Student: The target is the ribosomal silencing factor RsfS from Chlorobiaceae. What is the site like?

Tutor: It combines hydrophobic and polar residues from strands, loops and a helix near the C-terminus. All structures and binding changes here are computed, not measured.

Student: The target's sequence is: MPAKKKETAAAPKKAPAEKAAPKKAAPVKVAAKRAPAKKAAVREVDVAELLARRAAELTLEKKCEEVRILDVRALTTMTDFFVIVTADSDRKARAAADHVLEALREDGERPLNIEGMETMRWILLDYVDVVVHIFMPEDRRFYDLESLWSDAAVTTVS

The starting nanobody, numbered sequentially like the target, is: EVQLLESGGGLVQPGGSLRLSCAASGRIEEMLKLAWFRQAPGKERELVSEITKSGSTTYADSVKGRFTISRDNSKNTLYLQMNSLKPEDTAVYYCNAKDPGLYPPIDYWGQGTLVTVSS

The two are predicted to dock like this:
């Protein structure tokens, strides 16, 4: 799993409010993976969208399922797109991650951060303007990033 | 940093109504999601309702049809209209905002307002 322990931003100071924070699961709140870079208004949209589509297609080549692109440009300045896919085995998850990394490297793209390669349950490939999430099925349902980012326009790639 | 302050709680009879307000020090229109949670004594905190930046709403099954979440961006305030209140709605109600300015989003919480539904 990506380094979830670093996201410990506390709820406001009050005992009941702190107990309301989700503490049970390995939470999506691990933030140390992305430097707080400012991307507001400087970025050409087409380049990031092309990268997201390329990454999505590469995961399909390795038989990942439910391949979706979330357009978060109107929701946050930290990235432009999420690519979220399901790999139903450790071997498929590894193969998909390695394929994306290798193919994009040949295109001249290197990730800022890579997380989750130890467990293969949730792999995160951070290309700054695009973040690729490769999940085992159970982890995808549990973390449910699509619900968190429900305002995003979603494209299913098949 | 955003501060959230709930108000509007109190004692009400079953079948009654209350309107909760949550005043924010930061711009609520910039939040990814705004929500109301509640926690009854001895129970875990649960989501009651949320409204997204685009205005989409969701409700816990236990409150659907009785509660309405809304916001007023010009007043920087989130609301929860609670109708047909039941004793099981008794809880401390908390306002929550998810700030997408960092990855992953940061949660801000209010201090809570007590709602008691009793004859």
């Amino acid at each position: 799993m990506p380094a979830k322990k670093k996201e410990t931003a506390a709820a406001p100071k009050k005992a009941p409010a702190e107990k309301a924070a989700p503490k049970k699961a390995a939470p999506v709140k691990v933030a140390a993976k992305r430097a707080p870079a400012k991307k507001a208004a400087v970025r050409e949209v087409d380049v990031a969208e092309l990268l997201a589509r390329r990454a999505a297609e590469l995961t399909l080549e390795k038989k990942c399922e439910e391949v979706r692109i979330l357009d978060v440009r109107a929701l946050t300045t930290m990235t432009d797109f999420f690519v979220i896919v399901t790999a139903d085995s450790d071997r498929k998850a590894r193969a998909a991650a390695d394929h994306v990394l290798e193919a994009l490297r040949e295109d001249g793209e290197r990730p800022l951060n890579i997380e989750g390669m130890e467990t293969m349950r949730w792999i995160l490939l951070d290309y700054v303007d695009v973040v690729v999430h490769i999940f085992m099925p159970e982890d995808r349902r549990f973390y449910d990033l699509e619900s968190l980012w429900s305002d995003a326009a979603v494209t299913t790639v098949s | 940093e955003v501060q959230l302050l709930e108000s509007g709680g109190g004692l009400v009879q079953p079948g009654g109504s209350l309107r909760l307000s949550c005043a924010a020090s930061g711009r609520i229109e910039e939040m990814l999601k705004l929500a109301w949670f509640r926690q009854a004594p001895g129970k875990e905190r649960e989501l009651v309702s949320e409204i997204t930046k685009s205005g989409s709403t969701t409700y816990a099954d236990s409150v659907k049809g009785r509660f309405t979440i809304s916001r007023d961006n010009s007043k920087n305030t989130l609301y929860l209209q609670m109708n047909s209140l039941k004793p099981e709605d008794t809880a401390v109600y908390y306002c929550n905002a998810k700030d997408p300015g960092l990855y992953p989003p940061i949660d801000y919480w209010g201090q809570g307002t007590l709602v008691t539904v009793s004859s």

What does the replacement S54L in the binder's CDR2 do?

Tutor: It is predicted to stabilize the complex and becomes the reference, the best design so far, on which the next candidate builds. Leucine gives up serine's side-chain hydrogen bond to target D151, keeps the backbone one, and reaches target L75. That hydrophobic contact plausibly outweighs the loss.

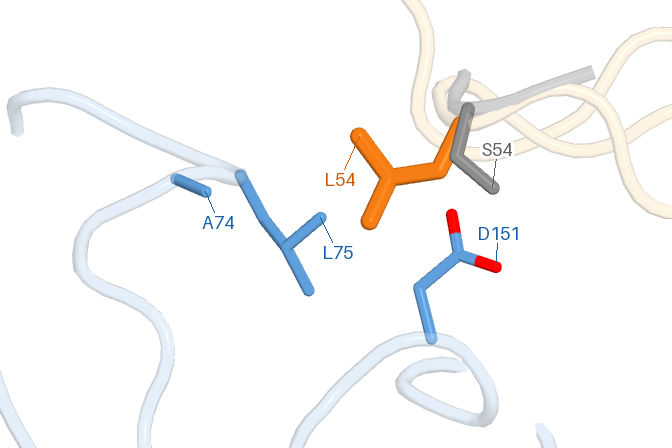
S54L near target L75 and D151, old binder superposed on the new pose, with the old side chain gray, the new orange and target residues blue. Dashes in these pictures mark polar contacts in a single prediction; a bond that most other predictions lack is treated as absent in the text.

Student: What about T52S/S56N/Y103G?

Tutor: These should stabilize the modelled complex, and all join the reference. Binder S52 still hydrogen-bonds to target D151, and N56 adds its own bond there. In CDR3, losing tyrosine removes packing against target F82, L124 and H133, but binder L102 now meets target V131 and bonds through its backbone to H133. Glycine may let the loop resettle, though no replacement earns the credit alone.

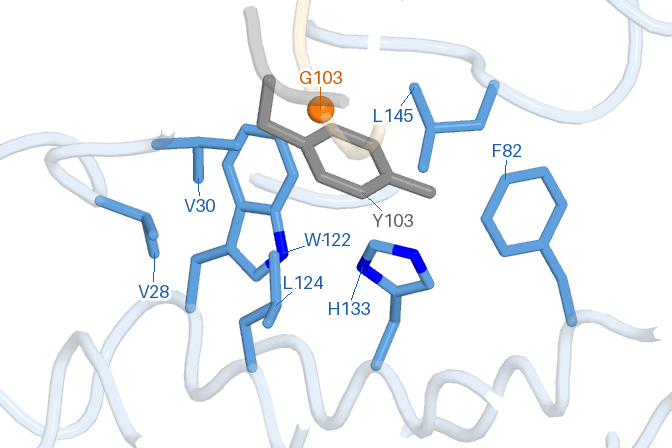
Y103G among target F82, W122, L124 and H133.

Student: And K53R/N56R/G103R?

Tutor: Strong destabilization is predicted. The candidate forms salt bridges from R56 to target D151 and from R103 to target E115, yet binder P100 leaves target M78 and L102 loses its backbone bond. Charge pairing apparently cannot repay a disturbed CDR3.

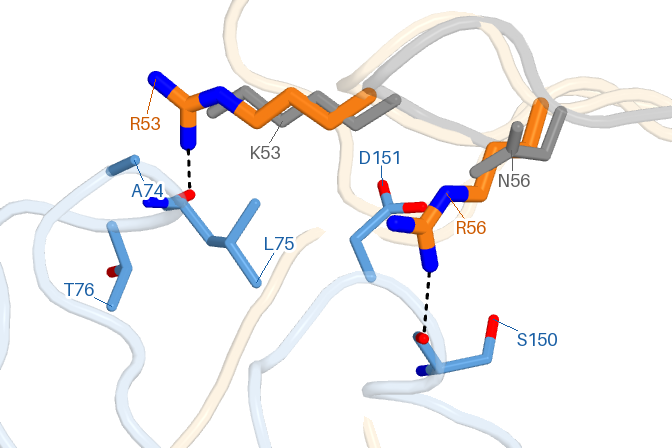
K53R/N56R near target L75 and D151.

Student: How does P100W/P105T fare?

Tutor: It is predicted to destabilize the complex greatly. Position 100 still lies against target M78 and W149, and 105 against target L148, so the contacts explain little. The prolines may help by stiffening CDR3.

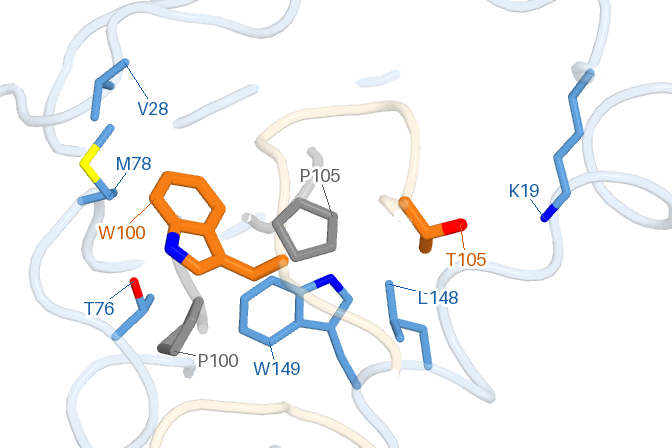
P100W/P105T beside target M78, L148 and W149.

Student: What happens with G103V?

Tutor: The predicted complex is much less stable. Where glycine only grazes the target, valine rests on its F82 and W122. However, binder P100 loses target M78, and L102 loses target T79 and V131, suggesting that the added bulk displaces its neighbours.

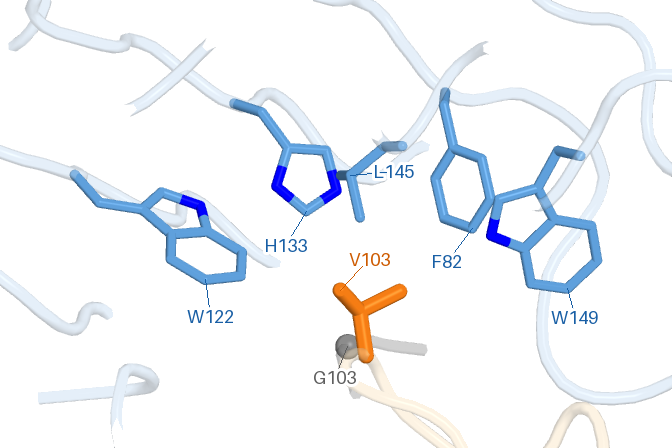
G103V near target F82 and W122, old binder superposed on the new pose.

Student: And L54S?

Tutor: This reversal is predicted to destabilize the complex, so leucine stays. Serine regains its hydrogen bond to target D151 but loses L75, again suggesting that hydrophobic packing is worth more here.

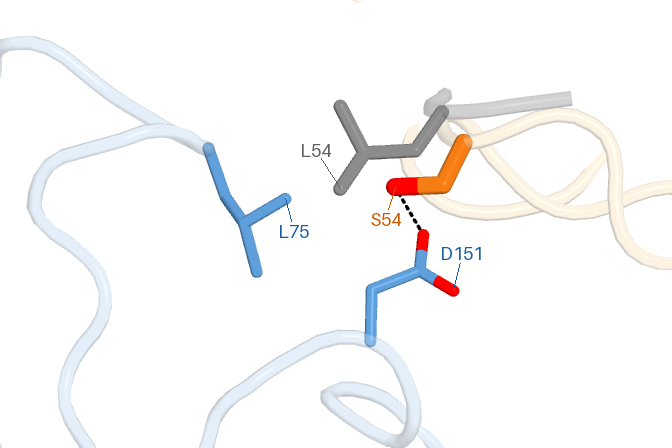
L54S beside target L75 and D151.

Student: What does L32I do in CDR1?

Tutor: It brings a predicted stabilization and enters the reference. Isoleucine keeps leucine's contacts with target L148 and W149 while adding L75. Branching closer to the backbone seems to suit this hydrophobic patch.

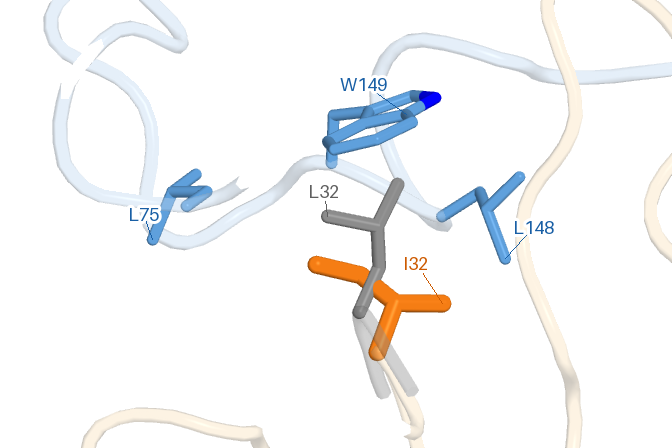
L32I among target L75, L148 and W149.

Student: How about G103D?

Tutor: It is expected to destabilize the complex severely, and no reliable binding arrangement emerges. Glycine sits close to target W122, L124, H133 and L145, largely nonpolar surroundings where a carboxylate would probably be costly to bury.

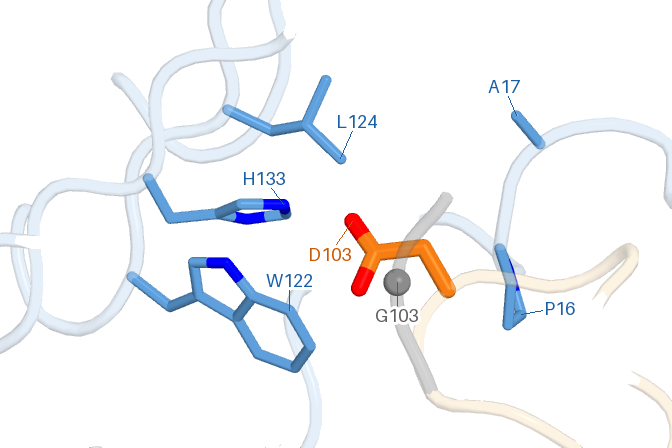
G103D near target W122, L124 and H133, superposed on the earlier pose.

Student: And L102Q/P104L?

Tutor: The pair is predicted to destabilize the complex. Glutamine keeps target V131 and the backbone bond to H133, but lacks leucine's contacts with M78 and T79; binder P100 also loses M78. Position 104 still meets target W122 and Y143, so poorer coverage of M78 is a plausible cause.

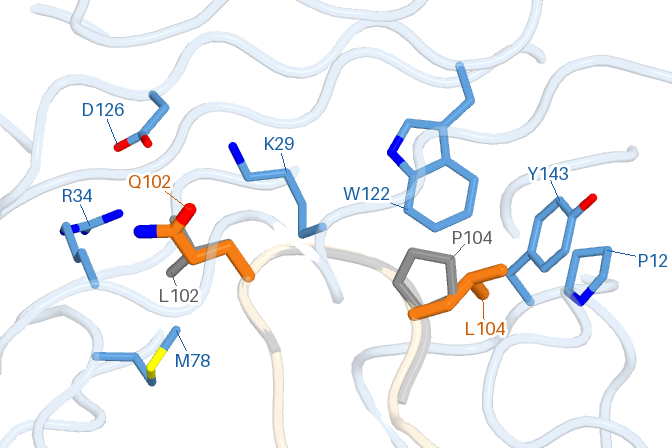
L102Q/P104L near target M78, W122 and Y143, old binder superposed on the new pose.

Student: What comes of P100W/L102H/G103I?

Tutor: A large predicted loss of stability. The candidate cannot be placed with confidence, so its contacts are unknown. It alters both binder residues lying on target M78 and adds bulk at 103, and those effects cannot be separated.

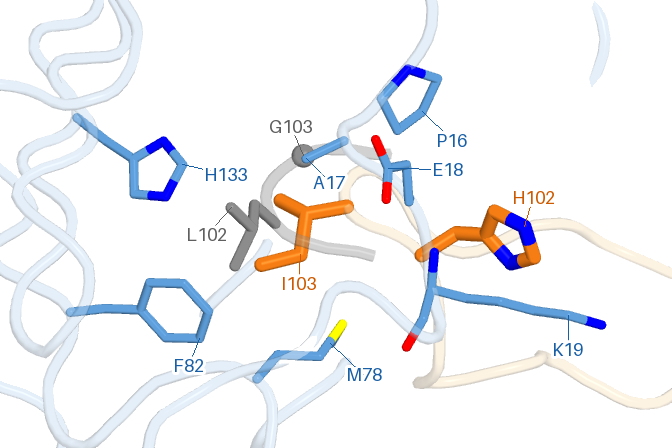
L102H/G103I near target M78, F82 and H133, superposed on the earlier pose.

Student: What about N96Q/D99Y/P104H?

Tutor: Predicted stability is essentially unchanged, and the reference stands. Binder positions 96 and 99 make no consistent target contact before or after. Histidine at 104 keeps target W122 and drops Y143, which suggests that contact is dispensable.

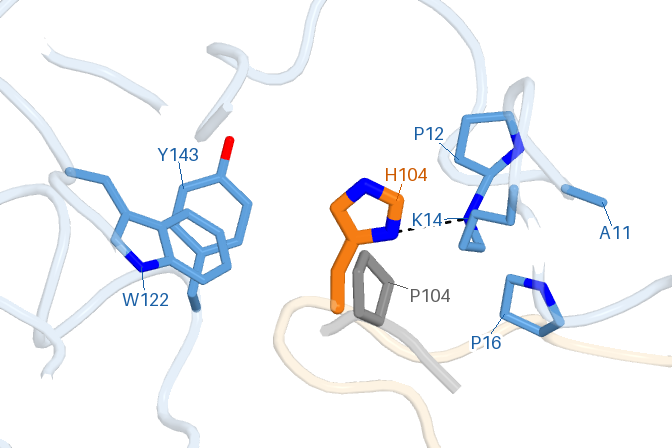
P104H beside target W122 and Y143.

Student: And K33L/L102F/P105R?

Tutor: This is predicted to destabilize the complex sharply, leaving no trustworthy pose. In the reference, binder K33 hydrogen-bonds to target S150 and the backbone of S147, which a leucine side chain cannot do. Larger residues at 102 and 105 might also crowd target M78 and L148.

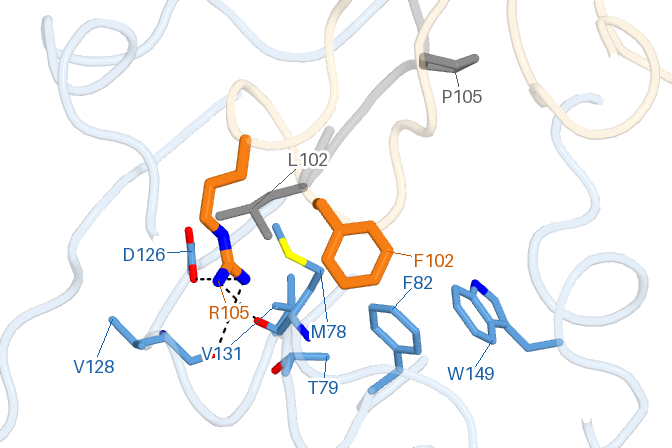
L102F/P105R near target M78, V131 and W149.

Student: How does K33T/P100Y/L102P do?

Tutor: Heavy destabilization is predicted, with the binder's placement uncertain. Threonine may be too short for lysine's bonds, tyrosine may disrupt the fit against target M78 and W149, and proline constrains the backbone that bonds to target H133.

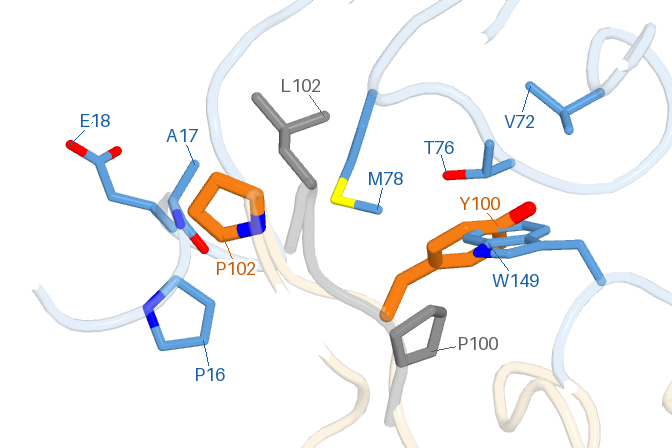
L102P/P100Y near target M78 and W149, superposed on the earlier pose.

Student: What about E30D/G101T?

Tutor: The candidate is predicted to stabilize the complex and becomes the reference. Binder position 30 has no lasting target contact either way, while 101 only brushes target M78, F82 and W149 before and after. These contacts do not explain the gain.

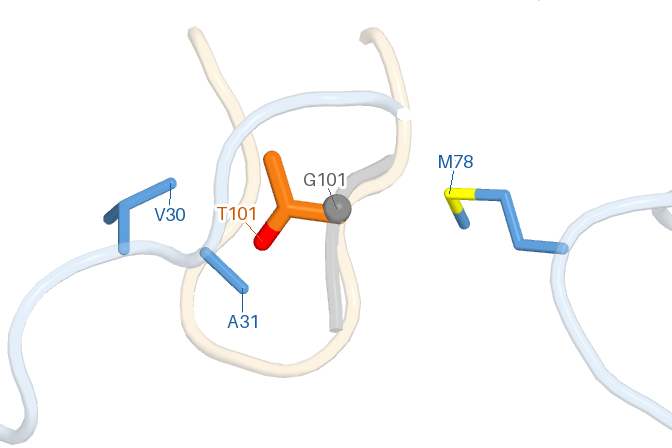
G101T near target V30, A31 and M78, old binder superposed on the new pose.

Student: And P100G/G103D?

Tutor: It is predicted to destabilize the complex greatly, with no dependable pose. G103D already does that alone, so the cost of removing proline from target M78 and W149 remains unclear.

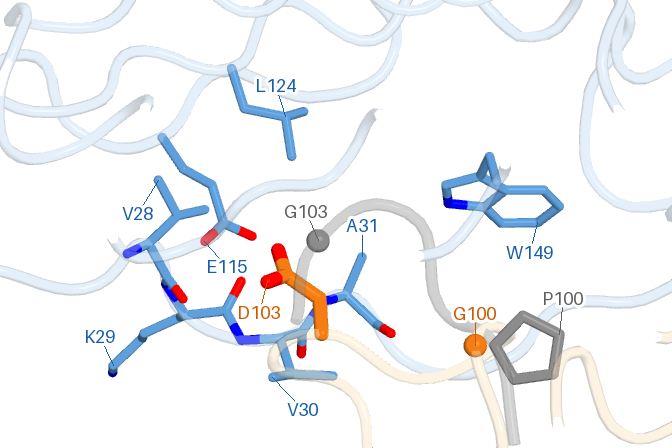
G103D/P100G near target L124 and W149, superposed on the earlier pose.

Student: Which design is best overall?

Tutor: The one carrying E30D/L32I/T52S/S54L/S56N/G101T/Y103G, whose confidently modelled complex is predicted to be far more stable than the starting one: EVQLLESGGGLVQPGGSLRLSCAASGRIEDMIKLAWFRQAPGKERELVSEISKLGNTTYADSVKGRFTISRDNSKNTLYLQMNSLKPEDTAVYYCNAKDPTLGPPIDYWGQGTLVTVSS

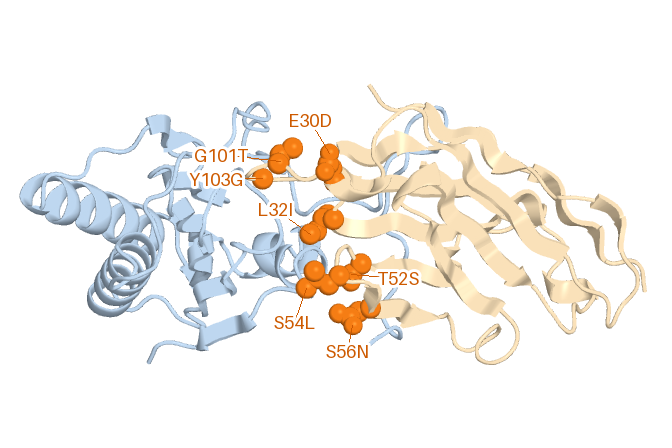
The final complex, target pale blue and binder pale orange, with side chains that differ from the start as orange spheres.

Student: So what does this target want from a binder?

Tutor: The predictions favor hydrophobic coverage of target L75, L148 and W149, supplied by binder I32, with L54 on L75 and P105 on L148. They favor hydrogen bonds around target D151, from binder S52, N56 and the backbone at 53 and 54, and they retain binder K33 reaching target S147 and S150.

In CDR3, they favor P100 and a nonpolar L102 over target M78, with the backbone of 102 bonding to target H133, and glycine at 103. They argue against valine or aspartate at 103, serine at 54, and combinations that replace P100, L102 or P105. A new contact seems a poor bargain when it pulls this loop off M78.